Scientist: A glutamine on one of the target's helices sits in the middle of this site. The target is a bacterial protein with a thiamine-binding protein domain, and the binder is a nanobody, numbered sequentially along its chain.

Target: MSVIAELSIFPMDKGVSMSPYVARVVTVIKQSGLAYDFGPMGTTVEGDWDEVMQTVSACYKELEKDCDRIYLTLKVDSRKGRTNGLKGKTDSVAAKLEK

Starting nanobody: QVQLVESGGGVVQTGDSLMLSCTVSGHDVKIYTVGWFRQTPRKQREFVAAIKLLVDRTIYGNSVKGRFTVSRDNAKNMVYLRMNSLKPEDTAVYFCAVAVDVDADAYDPNDYDYWGQGTQVTVSS

The two are predicted to dock like this:
Amino acid sequence: MSVIAELSIFPMDKGVSMSPYVARVVTVIKQSGLAYDFGPMGTTVEGDWDEVMQTVSACYKELEKDCDRIYLTLKVDSRKGRTNGLKGKTDSVAAKLEK
Amino acid sequence: QVQLVESGGGVVQTGDSLMLSCTVSGHDVKIYTVGWFRQTPRKQREFVAAIKLLVDRTIYGNSVKGRFTVSRDNAKNMVYLRMNSLKPEDTAVYFCAVAVDVDADAYDPNDYDYWGQGTQVTVSS
């Protein structure tokens, strides 16, 4: 099953100094190797369920290191047979071509 | 300066297990990906396995999937490659490498910025 998740996560204890925390979350999402799209109203990530949820968990844990209160919302669309719903940098197709 | 030292190589029998270690030291930059590659004299470097450190995602080459496992110990700045069910075809020099670019392609050796000197693994028939 392909999953597209819309994620919004930020600290509630930092007031106007939120930008460094958002940047750390963006870095985690980029590192995941999953397709993603940073939009003005949130971030979407695509993969299988376990890959997407592993990435969401890593985003939370990144902020948990030094944030006392975290707000996270997640909306998920799961569909059989969908592929390449998002554009974004992914790990190389070269591993798929190794035979 | 980032420095990588592999250890744990040696000569083993077909079917044996072996654990390689990669010690990562001396870094002023954030490390995002640690990869394992192997090389024989007749072939280009082959991707073996990698770990993406921010997400703890492990990735394996097709020839080693199910037999090899990557893990890490952050307290010791070490990454491990546990190799089970070794075959003569696994005989190679094994290199660890690190990428400092968050967007590095785990499979592409050209995306890795620092390389260890390699450790020999020889699997006897």

How does the nanobody meet that glutamine?

Colleague: The structures and outcomes all come from a prediction model, with no binding measured. The glutamine is target Q31, and it hydrogen-bonds to the nanobody's T33 and the backbone of its Y32, L53 and L54. CDR2 also reaches target E51, Q54 and D91, while CDR3 lies against target K30 and K89.

Scientist: What does K52L do in CDR2?

Colleague: The predicted effect is neutral. Leucine still rests against target Q31 but gives up lysine's salt bridge to target D91, which suggests that bridge is dispensable here. The starting design stays.

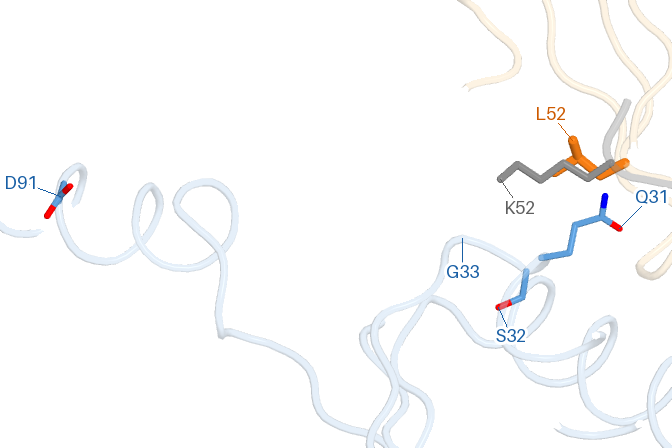
K52L near target Q31 and D91, with the old side chain gray, the new one orange and target residues blue. In every panel, a dashed line is a polar contact in that particular model; only those that persist from model to model count as bonds in the text.

Scientist: And Y32W in CDR1, together with D56S?

Colleague: The modelled interaction is about the same, so neither is kept. Tryptophan reproduces tyrosine's packing on target T27 and Q31 and its backbone hydrogen bond to Q31. S56 only grazes target Q54, where the aspartate's backbone made a hydrogen bond.

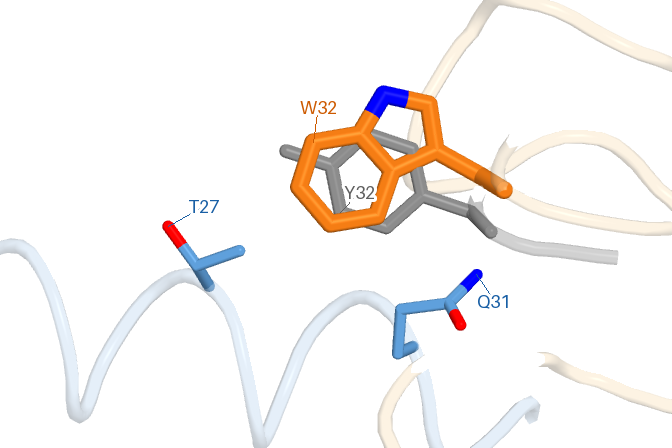
Y32W beside target T27 and Q31.

Scientist: How about K52H with V55Q, both in CDR2?

Colleague: That mutant is less likely to bind, by the model, and has no reliable pose. K52 originally reaches target D91, and V55 nestles against target S32 and A58. Polar glutamine may suit that spot poorly, but I can't separate the two mutations.

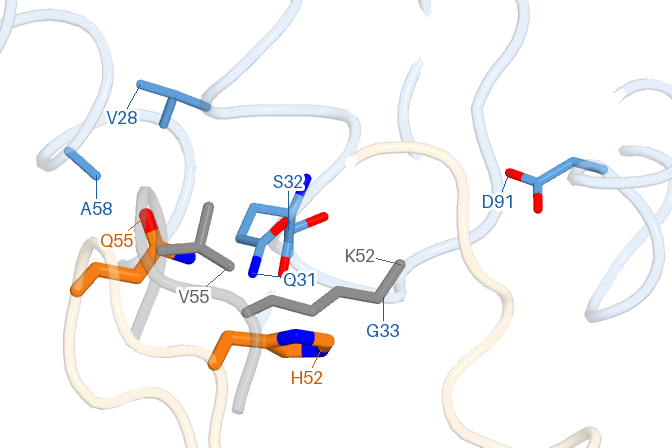
K52H and V55Q near target Q31, S32, A58 and D91.

Scientist: What happens with K52E and Y107D?

Colleague: The predicted effect is negative, and the model cannot place the nanobody with confidence. Both original residues contact target D91, the lysine by charge and the CDR3 tyrosine by packing. Two new carboxylates near that aspartate could plausibly repel it.

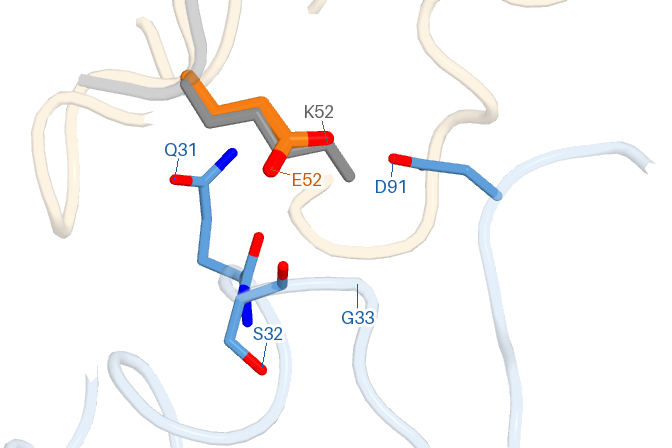
K52E near target Q31 and D91, with the mutant laid onto the earlier design's pose.

Scientist: What about D105N in CDR3?

Colleague: By the model, binding is about as likely as before. D105 touches target S92 and sits near the like charge of target D91. Asparagine removes that charge but keeps no stable contact, so any relief may be offset. It isn't adopted.

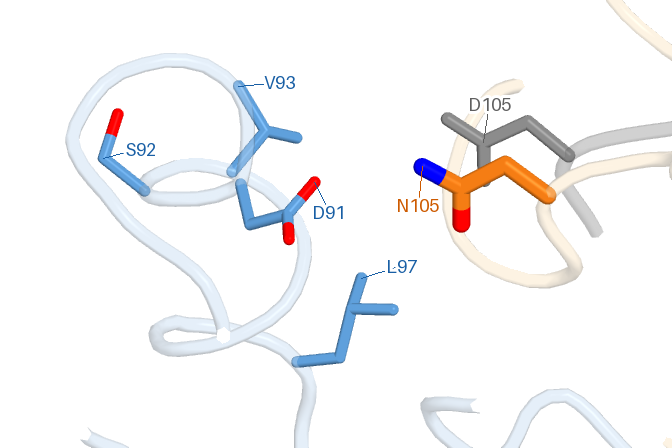
D105N near target D91 and S92.

Scientist: And R57S in CDR2 with D105S?

Colleague: The modelled interaction hardly changes, though the pose shifts. R57's salt bridge to target E51 and hydrogen bond to the backbone of target S32 give way to a serine that merely brushes target Q54. S105 makes no lasting contact. The contacts don't explain why those losses cost so little, and the starting design remains.

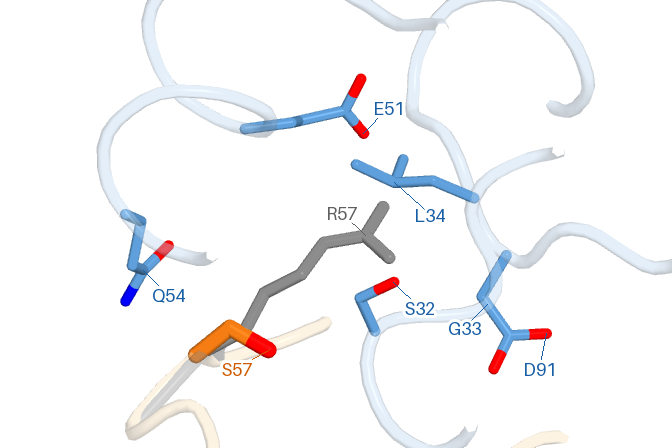
R57S near target S32, E51 and Q54.

Scientist: What does L53M do?

Colleague: It leaves the prediction essentially level and isn't kept. This CDR2 residue hydrogen-bonds to target Q31 through its backbone, which methionine does just as leucine did.

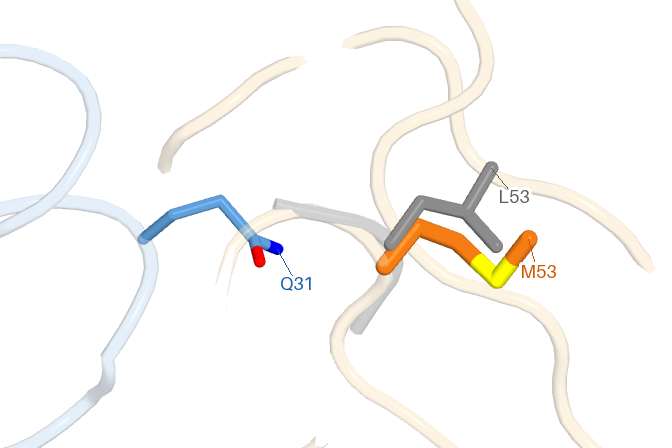
L53M beside target Q31.

Scientist: How does V102E fare in CDR3?

Colleague: The modelled interaction gets weaker, and no dependable pose emerges. Valine fits against target T27, K30 and Q31. I infer that this patch prefers a compact nonpolar group, since partly burying a carboxylate is costly even with a lysine nearby.

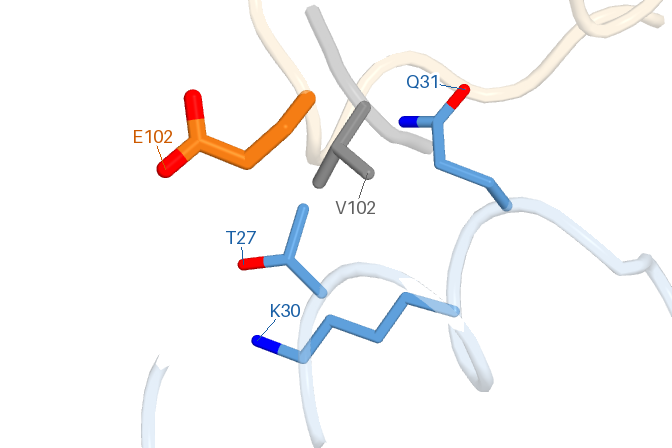
V102E against target T27, K30 and Q31.

Scientist: And A104S, in the same loop?

Colleague: The predicted effect is negligible. Alanine only skims target D91, and serine finds no steady partner, so the position seems peripheral. Alanine stays.

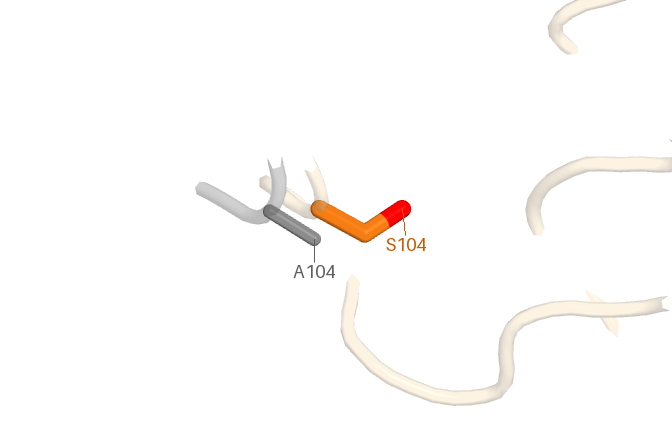
A104S, with no target residue close enough to be drawn.

Scientist: What about D103S with D105Y?

Colleague: By the model, this mutant is less likely to bind, and its pose is uncertain. D103 lies against target K89 and hydrogen-bonds to it through the backbone, while D105 touches target S92. Losing an acid near the lysine could hurt, as could adding a bulky ring, and the pair doesn't tell us which.

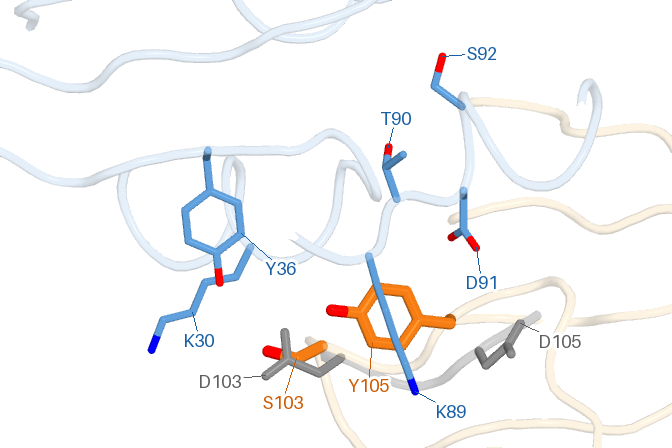
D103S and D105Y near target K30, K89, D91 and S92.

Scientist: What does L54M do in CDR2?

Colleague: The modelled interaction gets stronger, making this the best design so far. Like leucine, methionine lies across target T27, V28 and Q31 and keeps the backbone hydrogen bond to Q31. The nanobody's R57 also gains contact with target L34. The flexible side chain may fit the helix better, though its unchanged partners don't establish that.

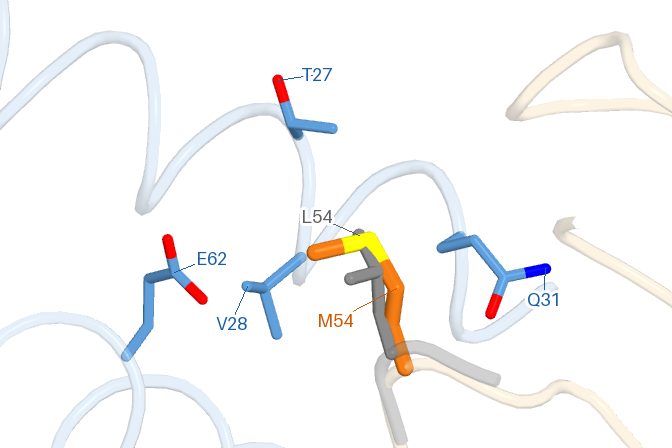
L54M against target T27, V28 and Q31.

Scientist: And D103E on top of that?

Colleague: The predicted effect is positive, and it is carried forward. In the L54M design, the aspartate hardly reaches target K30. Glutamate lies against target K30 and K89, hydrogen-bonds to target Y36 and makes a backbone hydrogen bond to K89. Its extra methylene probably supplies the reach, and the neighboring lysines suit an acid.

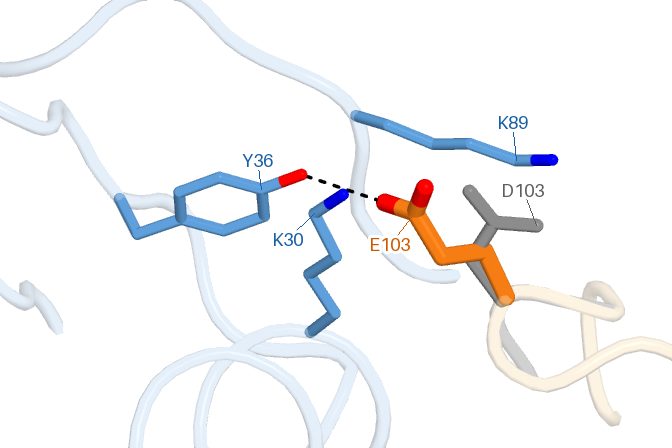
D103E among target K30, Y36 and K89, with the old binder laid onto the new pose.

Scientist: How about V102S with Y107H?

Colleague: That mutant is less likely to bind than the best design so far, by the model. Valine's packing on target T27 and Q31 dwindles to a light touch with serine. Tyrosine covers target D91, S92 and A95, whereas histidine just grazes D91. Both smaller side chains give up contact, so either could be responsible.

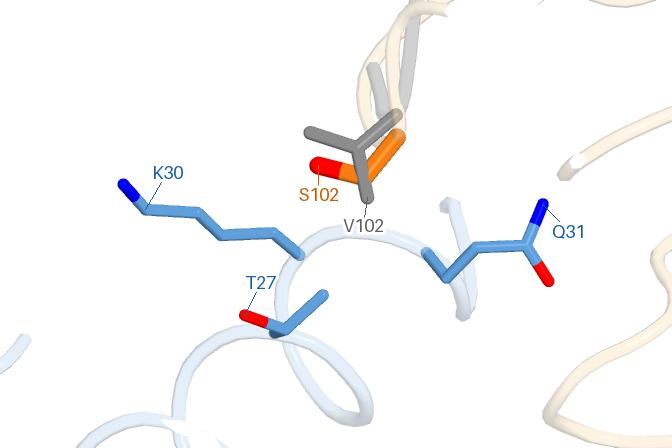
V102S near target T27, K30 and Q31.

Scientist: What happens with Y32I?

Colleague: The modelled interaction gets much weaker, with no trustworthy pose. Tyrosine leans on target Q31 and hydrogen-bonds to it through the backbone. Since tryptophan was tolerated in the earlier pair, I suspect a flat aromatic ring matters here, and branched isoleucine may also disturb the loop.

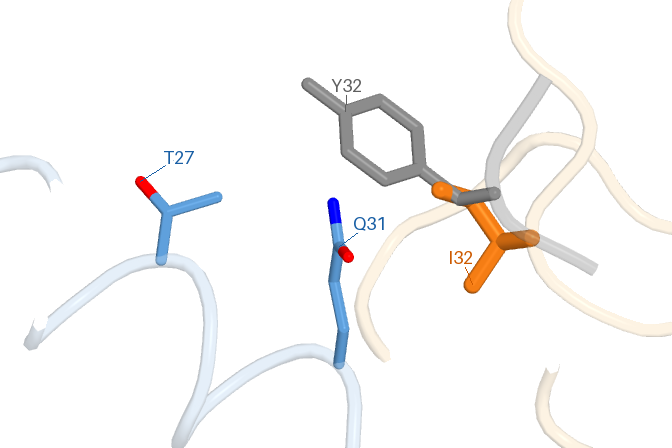
Y32I beside target T27 and Q31.

Scientist: And K52R with D56S?

Colleague: Together they make the nanobody more likely to bind, by the model, and both are kept. Lysine touched target Q31 and paired with target D91. Arginine instead hydrogen-bonds to the backbone of Q31 and spreads over target Q31, S32 and G33. S56 preserves the backbone hydrogen bond to target Q54. Arginine's broad guanidinium group is a plausible explanation, but neither mutation appears alone.

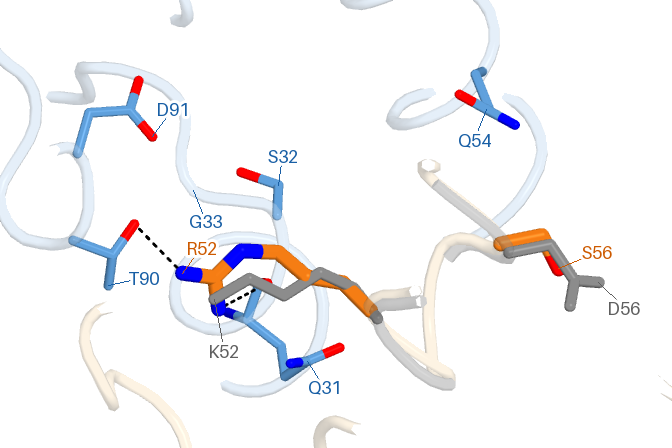
K52R and D56S near target Q31, S32, G33, Q54 and D91.

Scientist: What about D28S in CDR1 with D105N?

Colleague: The predicted effect is positive, so both join the best design so far. Position 28 has no stable target contact before or after, and N105 loses the aspartate's contact with target S92. Meanwhile, the nanobody's R57 trades its salt bridge with target E51 for packing there and hydrogen bonds to the E51 backbone and target Q54. D105N alone was neutral in the starting design, and the mutated residues' own contacts don't explain this gain.

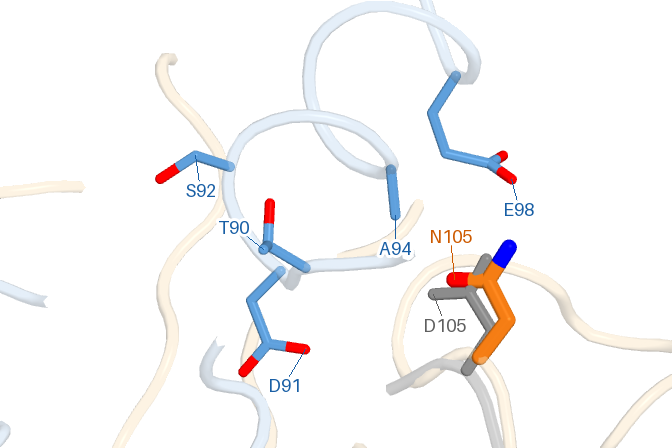
D105N near target D91 and S92.

Scientist: Which design comes out best overall?

Colleague: The one carrying D28S, K52R, L54M, D56S, D103E and D105N. By the model, it is far more likely to bind than the start, although its predicted interface is only moderately confident.

Final nanobody: QVQLVESGGGVVQTGDSLMLSCTVSGHSVKIYTVGWFRQTPRKQREFVAAIRLMVSRTIYGNSVKGRFTVSRDNAKNMVYLRMNSLKPEDTAVYFCAVAVDVEANAYDPNDYDYWGQGTQVTVSS

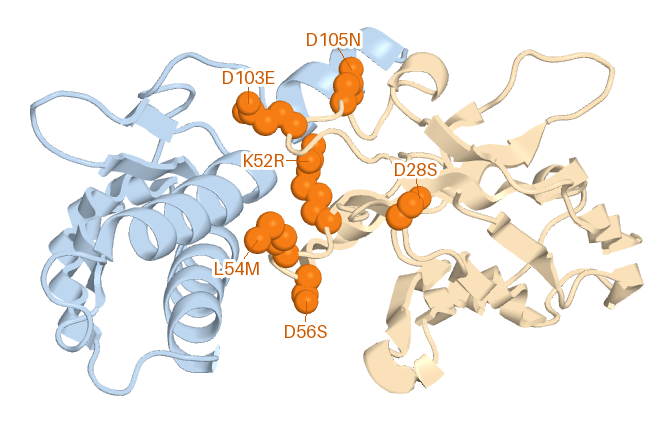
The whole final complex, with the target pale blue, the binder pale orange and the side chains that differ from the start as orange spheres.

Scientist: So what does this target want from a binder?

Colleague: The predictions favor surrounding target Q31 with backbone hydrogen bonds and close packing. On the nanobody, that means an aromatic residue at 32, methionine at 54 and a compact nonpolar residue such as valine at 102. They also favor glutamate at 103, long enough to reach target K30, Y36 and K89.

With less certainty, since the evidence comes from paired mutations, they favor arginine at 52, which bridges to target D91 in the final design, along with valine at 55 and tyrosine at 107. Positions 53 and 104 tolerate conservative changes. The predictions argue against isoleucine at 32 and glutamate at 102, and against placing acids at both 52 and 107, beside target D91.